# Substitutions in a nanobody against a PqqD family protein

A phenylalanine stands out in this site, on a strand whose backbone is open to hydrogen bonding and beside a helical surface of leucines and aromatic rings. The target is a PqqD family protein, or possibly one domain of it, from unclassified Acidobacteriota, and the binder is a nanobody.

Target sequence: MNVSGVAFLVSQPDGKATLEVAGRPVFELNPVAALIWENLAVGLPTPEIIAQLARRYNIPEERAASDVTNFIKLLTQYLLLIDDAQLTPG

Starting nanobody: QVQLQESGGGLVQAGDSLRLSCAASGRTSSIDSMGWFRQAPGKEREFVAGINRSGTSTHYADFVKGRFTISRDNVKNTVYLQMNSLKPEDTAVYYCAAYPEIPYMRPLDEADYWGQGTQVTVSS

The two are predicted to dock like this:
């Protein structure tokens, strides 16, 4: 899976971020979501994202996995996630 | 719940400044981010500026950056928009928006609370 190339993350000093589309702020992300987005955008596998999130916030991996799963559902809902199967038609 | 009341709009000339205020009342402790939108007749409502809970992080639409400043007074539960160097194309109804803390992400144009708007008219 991969994030859509039409949205760009703009980080803020408090750890939050804004997703801009066509130069316009469209979404606001909390710090957990911003970190997950950045890792998805560079192509990290989900288990690595979960491990990094758990380490960064000193939380159990089960909690981090729930955060990653919940955020991915929102990205799907807003059409910000691209299925890898769509990128390789064969 | 939360009620938002804008004030400070009016008729001014190009080059003038205005300061908009938005007072929040009700369950104001539930408010996280706040912001300003505007809508000119026949156009879609567009984001102008946003500010986090503490007032330490701000962001602006590209077309207003440098001329407008958003700020926040959490003792008064009020957000402000200082608008300098106003142009006729800034003519619009300006709306205050408030967002409760929501996990992960939210669309900026889907705020939980909106004010009724204040008219800003800039004549040449």
């Amino acid at each position: 899976m991969n994030v859509s190339g039409v949205a760009f993350l703009v980080s803020q000093p408090d750890g939050k971020a804004t997703l801009e589309v066509a130069g316009r702020p469209v979404f606001e992300l909390n710090p957990v979501a911003a970190l997950i987005w950045e890792n998805l955008a560079v192509g990290l596998p989900t288990p690595e994202i979960i491990a990094q999130l758990a380490r960064r916030y000193n939380i159990p991996e089960e909690r981090a996995a729930s955060d990653v799963t919940n955020f991915i559902k929102l990205l799907t809902q807003y059409l910000l996630l691209i299925d890898d199967a769509q990128l390789t038609p064969g | 719940q939360v009620q938002l009341q804008e004030s400070g709009g009016g008729l001014v000339q190009a080059g003038d400044s205005l300061r908009l205020s938005c007072a929040a009342s009700g369950r104001t402790s539930s408010i996280d981010s706040m912001g300003w939108f505007r809508q000119a007749p026949g156009k879609e409502r567009e984001f102008v500026a946003g500010i986090n809970r503490s007032g330490t992080s701000t962001h602006y639409a590209d077309f207003v950056k440098g001329r407008f400043t958003i700020s926040r007074d959490n003792v008064k539960n009020t957000v402000y928009l200082q608008m300098n160097s106003l142009k006729p194309e800034d003519t619009a109804v300006y709306y205050c928006a408030a967002y409760p803390e929501i996990p992960y992400m939210r669309p900026l144009d889907e705020a939980d609370y909106w004010g009724q708007g204040t008219q800003v008219t800039v004549s040449s």

All structures and outcomes here are computed, from predicted complexes judged at their interface, and none is measured. Nanobody residues are numbered sequentially along the chain.

The phenylalanine is the target's Phe27. The nanobody's CDR3 runs along its strand, pairing backbone to backbone with target Val26, Glu28 and Asn30, while CDR1 and CDR2 reach the polar region around target Gln12, Asp14 and Lys16. Each round modifies the reference, meaning the best design so far, and is compared with it.

## Round 1: S57N/Y104F

S57N/Y104F is predicted to diminish binding sharply. In the reference, Ser57 of CDR2 hydrogen-bonds to target Gln12, and Tyr104 of CDR3 hydrogen-bonds to target Asp67 and Asn70 while lying against Phe71 and Leu74. Phenylalanine lacks the hydroxyl, and asparagine is bulkier than serine. The variant has no reliable pose, so its contacts cannot tell us which change matters.

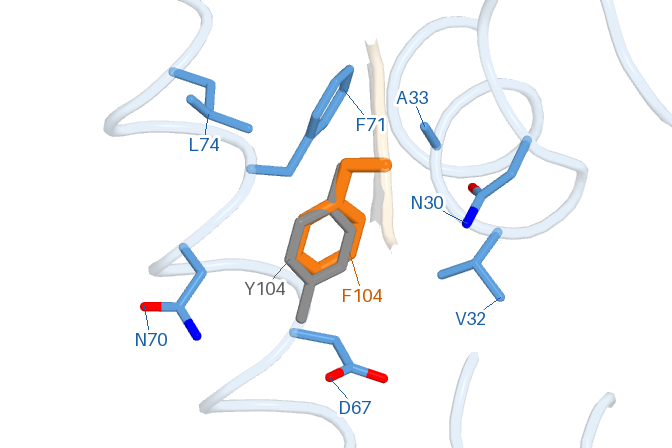
Y104F near target Asp67, Asn70, Phe71 and Leu74, with the old side chain gray, the new one orange and target residues blue. Only one of the repeated predictions is pictured each time, with dashes for its possible hydrogen bonds; only those that persist from model to model count as bonds in the text.

## Round 2: N52S/Y104N

With N52S/Y104N, the modelled interaction gets much weaker. Asn52 in CDR2 normally hydrogen-bonds to target Asp14, which a shorter serine may not reach. Asparagine at 104 is polar but offers no ring to cover the target's helix. Both explanations are tentative, since the complex cannot be placed with confidence.

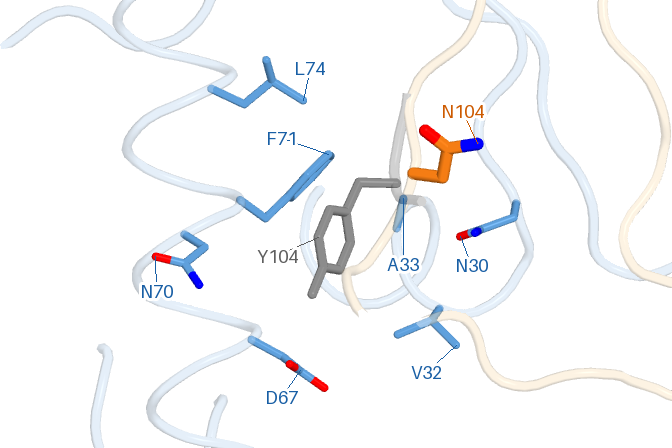
Y104N beside target Asn30, Asp67, Asn70 and Phe71.

## Round 3: Y104H/E110Y

Predicted affinity falls steeply for Y104H/E110Y, and again no dependable pose emerges. Histidine keeps a ring at 104, though a smaller, more polar one that may not span the distance to target Asp67. Glu110 in CDR3 only grazes target Tyr78, and the effect of a bulky tyrosine there is unresolved.

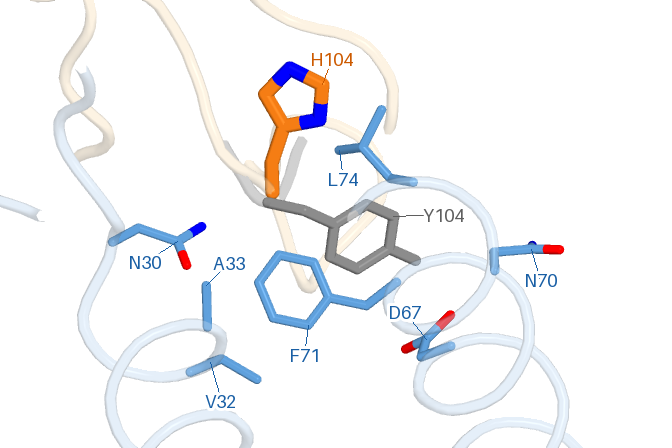
Y104H with target Asp67, Asn70, Phe71 and Leu74.

## Round 4: D32Y/H59N

D32Y/H59N underperforms badly in silico. Tyrosine cannot make the salt bridge that Asp32 of CDR1 forms with target Lys16. Asparagine replaces His59 of CDR2, which hydrogen-bonds to target Gln12 and rests on Thr18. The pose is uncertain, and either loss could be responsible. The starting design remains the reference.

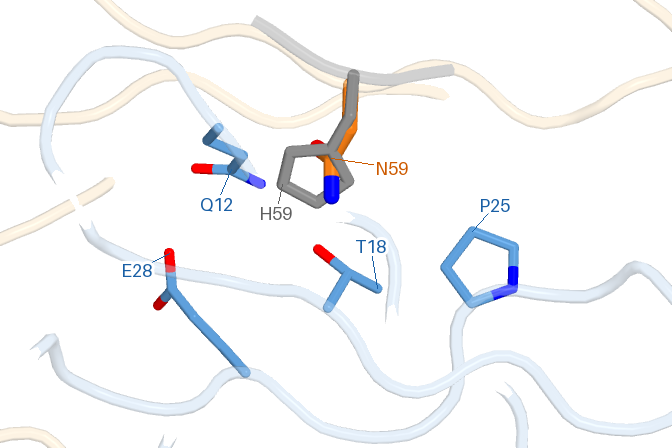
H59N, laid onto the earlier design's pose, near target Gln12, Thr18, Pro25 and Glu28.

## Round 5: P103D/M105I

P103D/M105I is predicted to boost binding greatly. Met105 in CDR3 occupies a hydrophobic pocket formed by target Phe27, Leu29, Phe71, Leu74, Leu75 and Tyr78, and isoleucine reaches all of these except Leu75. Asp103, like the proline before it, only brushes target Asn30 and Leu74. The binder's Tyr104 loses its hydrogen bond to target Asn70.

The contacts alone do not explain the gain. A stiffer, β-branched side chain may suit the strand-like loop, or removing proline may relax the backbone. Both substitutions enter the reference.

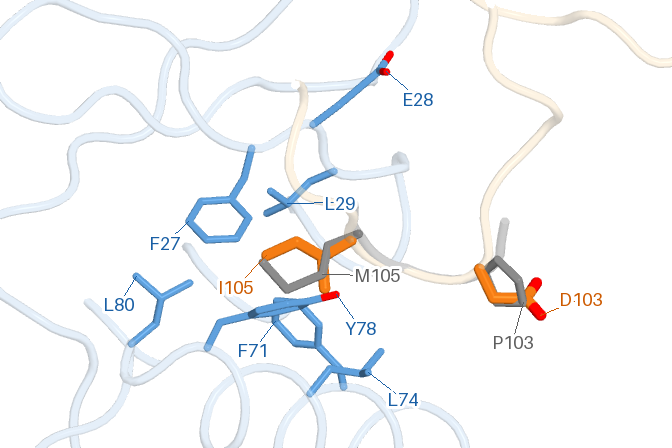
P103D/M105I with target Phe27, Leu29, Phe71, Leu74 and Tyr78.

## Round 6: T56S/I105M

Predicted affinity decreases with T56S/I105M. Methionine regains target Leu75 and the binder's Tyr104 bonds to Asn70 again, but its His59 leaves target Pro25. In CDR2, Ser56 loses the faint contact that threonine makes with target Pro13. Since that contact is marginal, the flexible methionine is the likelier cause, though it is not tested alone.

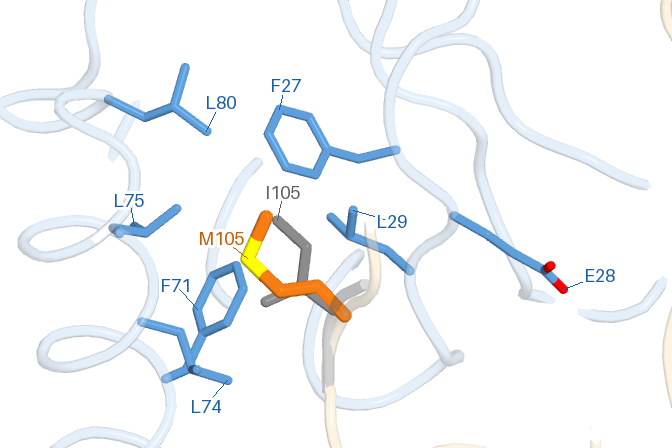
I105M among target Phe27, Leu29, Phe71, Leu74 and Leu75.

## Round 7: T56V/Y104F

The modelled interaction gets weaker with T56V/Y104F. Val56 makes no lasting contact with the target. Phe104 keeps the backbone bond to target Asn30 and the packing against the helix, and adds Val32 and Ala33, but it cannot hydrogen-bond to Asp67. The extra nonpolar contact may be poor compensation for leaving that carboxylate without its partner.

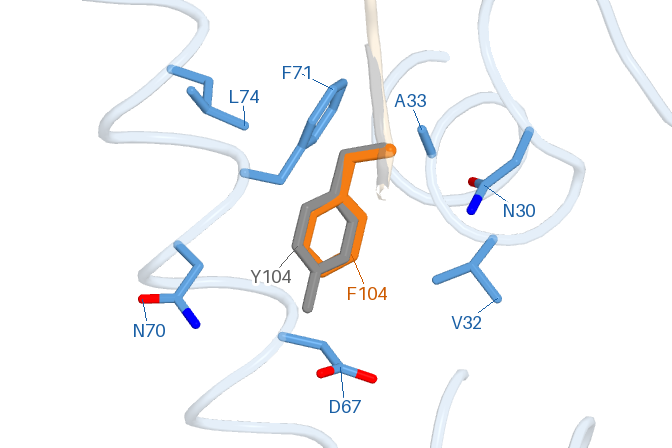
Y104F with target Val32, Ala33, Asp67, Asn70 and Phe71.

## Round 8: I102T/I105L

I102T/I105L outperforms the reference in silico. Ile102 in CDR3 lies against target Glu28 and Leu29. Threonine gives up Leu29 but stays on Glu28 and hydrogen-bonds to it, a plausible advantage beside an acidic residue. Leu105 remains in the pocket without touching target Leu74. The new hydrogen bond is the more obvious explanation, and the pair is carried forward.

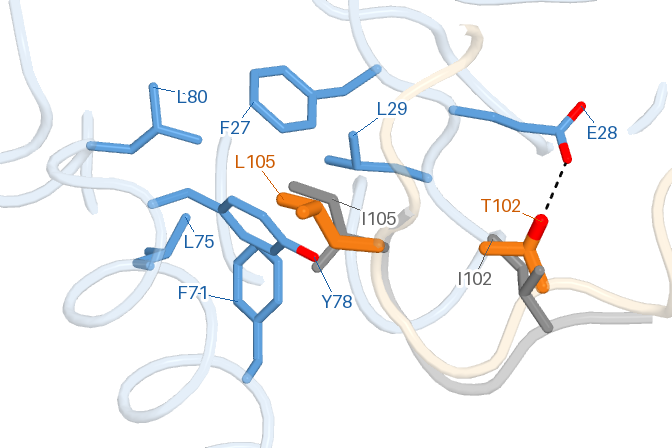
I102T/I105L near target Phe27, Glu28, Leu29, Phe71 and Tyr78.

## Round 9: P100R/L105I

Predicted affinity rises with P100R/L105I. Isoleucine recovers the contact with target Leu74. Neither proline nor arginine at CDR3 position 100 touches the target consistently, so any effect there is probably indirect, through loop shape or charge. The gain comes despite the loss of hydrogen bonds from binder Ser33 to target Lys16 and from binder His59 to target Gln12. This variant becomes the reference.

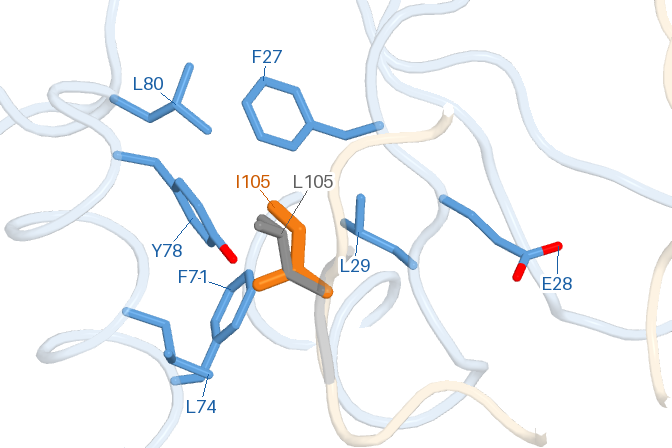
L105I with target Phe27, Leu29, Phe71, Leu74 and Tyr78.

## Round 10: S57G/L108F

S57G/L108F leaves predicted affinity essentially unchanged. Leu108 in CDR3 covers target Pro25, Val26 and Phe27. Phenylalanine extends this to Thr18 and Glu28 while preserving the backbone bond to Val26. Gly57 only skims target Gln12 and Pro13, whereas serine sits against Gln12. Binder Ser33, Asn52 and Thr56 gain contacts with target Lys16, Asp14 and Pro13, respectively. The changes may be neutral or may cancel, and the reference stays.

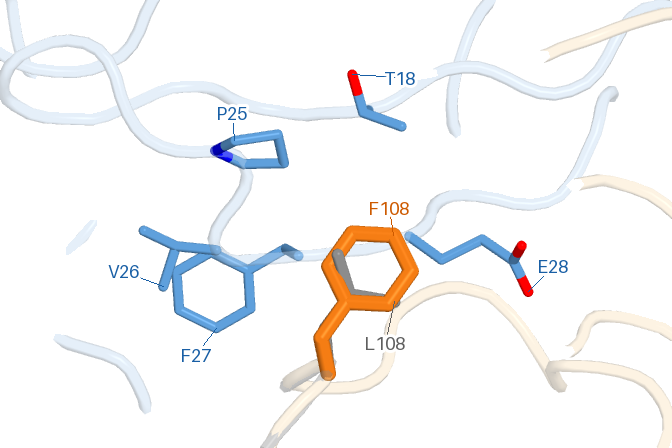
L108F over target Thr18, Pro25, Val26, Phe27 and Glu28.

## Round 11: S57D/L108S

For S57D/L108S, predicted affinity falls a long way, and no trustworthy pose is found. Serine at 108 would leave the target's Pro25 to Phe27 stretch without its hydrophobic cover. Aspartate at 57 would bring negative charge toward target Asp14. Either could account for the result.

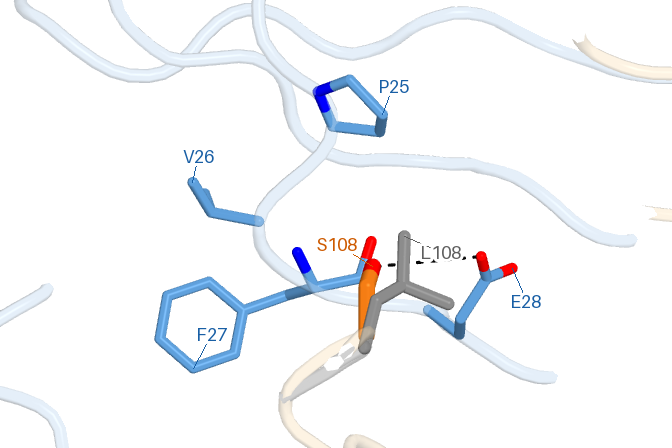
L108S beside target Pro25, Val26, Phe27 and Glu28.

## Round 12: Y104P/R106K

Y104P/R106K is predicted to diminish binding severely. The reference's Tyr104 again bonds to both target Asp67 and Asn70, whereas proline keeps only the backbone bond to Asn30 and packing on Leu74. The binder's Thr102 also loses its hold on target Glu28 and Asn30. Lys106 preserves arginine's backbone bond to Glu28, which points to the proline as the main problem.

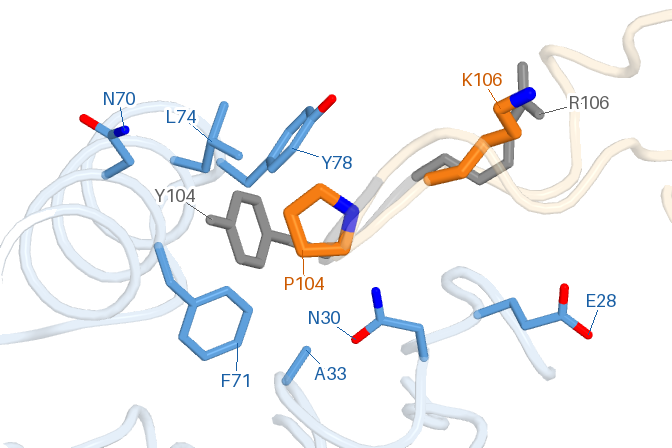
Y104P/R106K with target Glu28, Asn30, Asn70, Phe71 and Leu74.

## Round 13: S57N/I105M

The modelled interaction becomes far weaker with S57N/I105M, although both new side chains touch more of the target. Asn57 adds packing on target Pro13 and a hydrogen bond to Asp14, and Met105 reaches Leu75. The only loss is the packing of binder Thr102 on target Glu28. The contacts explain little here, but the direction agrees with the methionine variant of round 6.

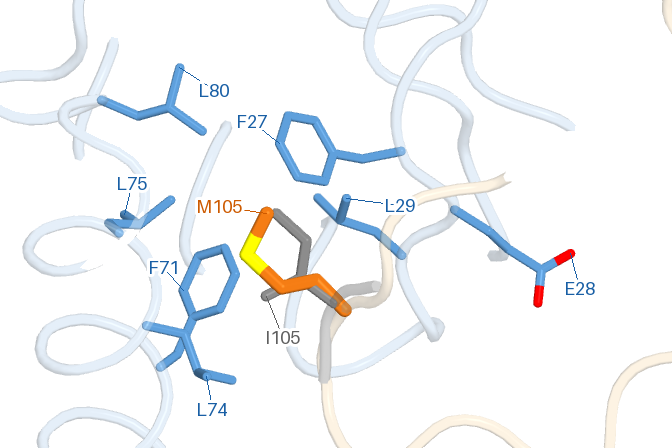
I105M with target Phe27, Glu28, Leu29, Phe71 and Leu75.

## Round 14: S57K/Y104L

S57K/Y104L underperforms by a wide margin in silico. Leu104 lies against target Ala33, Asn70, Phe71 and Leu74, but loses Asp67 and the side-chain hydrogen bonds. Lys57 touches target Pro13 in place of Gln12. Binder His59 also leaves target Thr18, and framework Asp62 leaves target Gly23, suggesting that the nanobody sits differently. Hydrophobicity alone seems insufficient at 104.

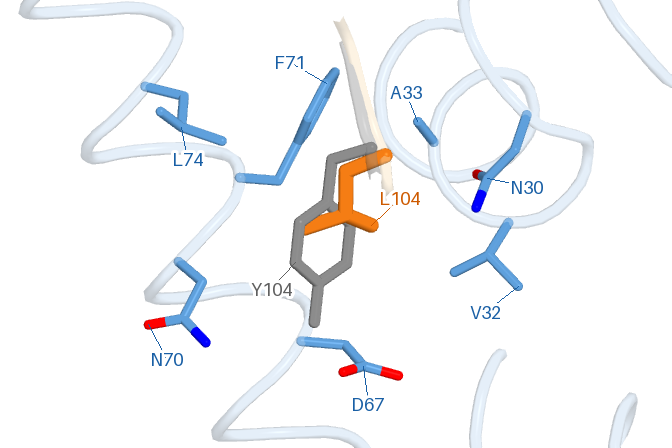
Y104L near target Ala33, Asp67, Asn70, Phe71 and Leu74.

## Round 15: D32W/L108W

Predicted affinity decreases drastically with D32W/L108W. Replacing Asp32 removes a possible repulsion with target Glu28, but also the salt bridge to Lys16. Tryptophan at 108 may be too large for the strand surface that leucine covers. Without a credible pose, the two effects cannot be separated.

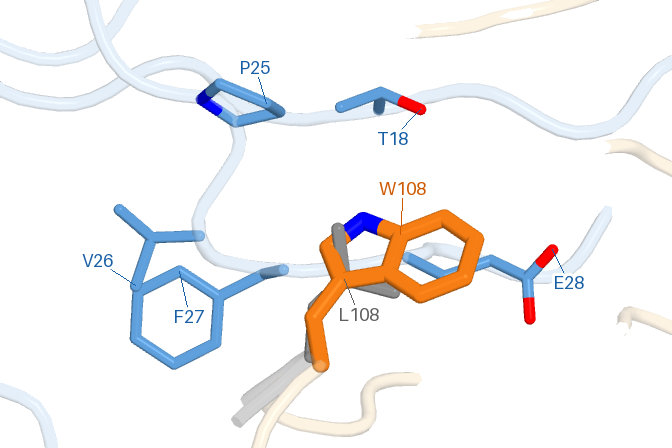
L108W with target Thr18, Pro25, Val26, Phe27 and Glu28.

## Round 16: S57V/Y104D

With S57V/Y104D, the modelled interaction gets a great deal weaker. Asp104 retains only the backbone bond to target Asn30 and packing on Phe71, and its charge is a poor match for nearby Asp67. The binder's Thr102 loses target Glu28. Val57 spreads across target Gln12, Pro13 and Asp14, but any benefit is outweighed.

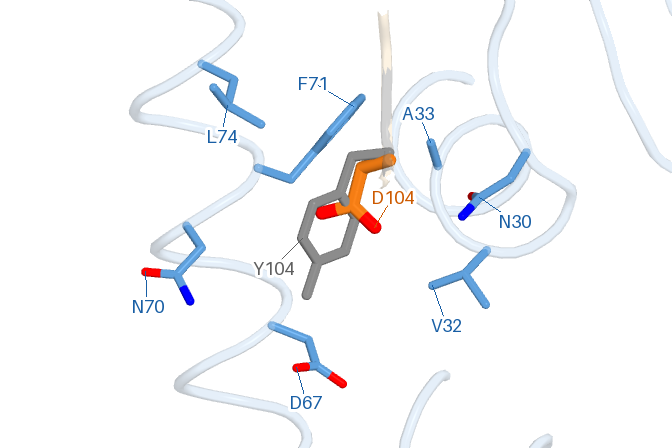
Y104D beside target Asn30, Asp67, Asn70 and Phe71.

## Round 17: D32P/S57A

D32P/S57A brings a large fall in predicted affinity. Ala57 still rests on target Gln12, as serine does, while Pro32 has no stable contact with the target. The lost salt bridge to Lys16 is the likeliest cause and fits the other variants at 32, although proline may also distort CDR1.

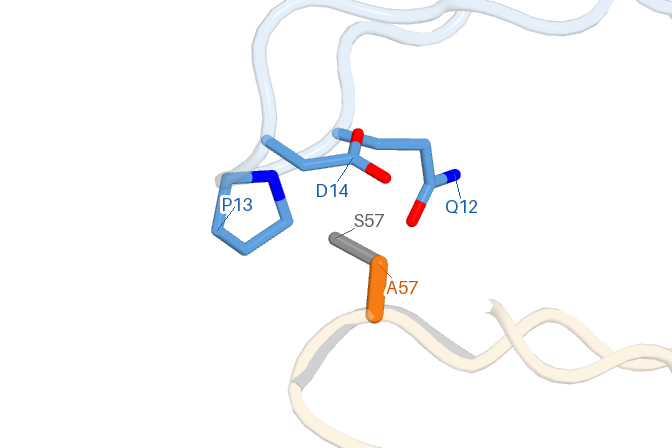
S57A near target Gln12, Pro13 and Asp14.

## Round 18: T102G/Y104F

T102G/Y104F is predicted to diminish binding. Gly102 loses threonine's contacts with target Glu28 and its backbone bond to Asn30, which it now only grazes. Phe104 again reaches target Val32 and Ala33 but gives up the hydrogen bonds to Asp67 and Asn70. Each substitution removes a hydroxyl that serves an acidic target residue, so both may contribute.

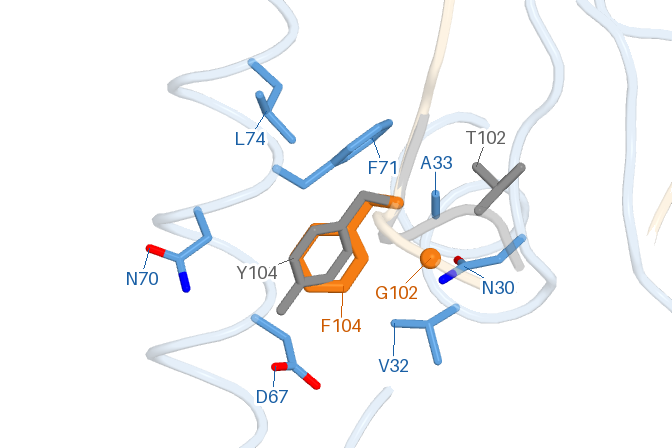
T102G/Y104F with target Asn30, Val32, Ala33, Asp67 and Asn70.

## Round 19: I105M/L108W

I105M/L108W strongly underperforms in silico. Met105 again reaches target Leu75. Trp108 keeps the backbone bond to target Val26 but shifts from Pro25 toward Glu28. Binder His59 gains contacts with target Gln12 and Thr18, while Asp62 loses target Gly23 and Thr102 loses its hydrogen bond to Glu28. The large ring may displace its neighbours, adding to the suspected cost of methionine.

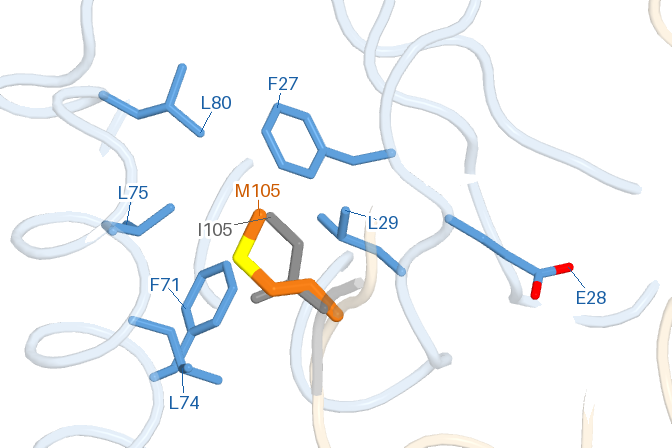
I105M among target Phe27, Leu29, Phe71, Leu74 and Leu75.

## The resulting design

The best design is that of round 9, which carries P100R/I102T/P103D/M105I, all in CDR3. Its interface is modelled with confidence, and its predicted binding is far stronger than that of the starting nanobody.

Final sequence: QVQLQESGGGLVQAGDSLRLSCAASGRTSSIDSMGWFRQAPGKEREFVAGINRSGTSTHYADFVKGRFTISRDNVKNTVYLQMNSLKPEDTAVYYCAAYRETDYIRPLDEADYWGQGTQVTVSS

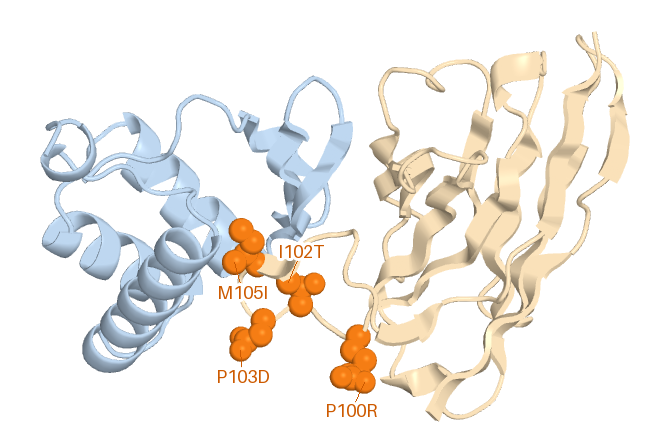
The whole final complex, with the target pale blue, the binder pale orange and the side chains that differ from the start as orange spheres.

## What this target wants from a binder

The predictions favor a CDR3 that pairs with the target's strand, through backbone bonds from binder positions 104, 106 and 108 to target Asn30, Glu28 and Val26. At 104 they favor tyrosine, whose ring covers target Phe71 and Leu74 while its hydroxyl serves Asp67 and Asn70. At 105 they favor a branched aliphatic residue, isoleucine or possibly leucine, in the pocket between target Phe27 and Phe71. Position 108 suits leucine, and perhaps phenylalanine, over target Pro25 to Phe27, with binder Pro107 lying against Phe27 and Tyr78.

Around this core, the favored design has a small hydrogen-bonding residue at 102 for target Glu28 and an acidic one at 32 for target Lys16. It retains Asn52, Ser57 and His59 in CDR2, and its framework adds a salt bridge from Glu46 to target Arg24. Arg100 and Asp103 arrive with predicted gains but have no clear contact role.

The predictions argue against replacing Tyr104 or Asp32, against methionine at 105, and against serine or tryptophan at 108. Substitutions at 57 bring no modelled gain. Because every round changes a pair of residues, these preferences are inferences, firmest where they recur with different partners.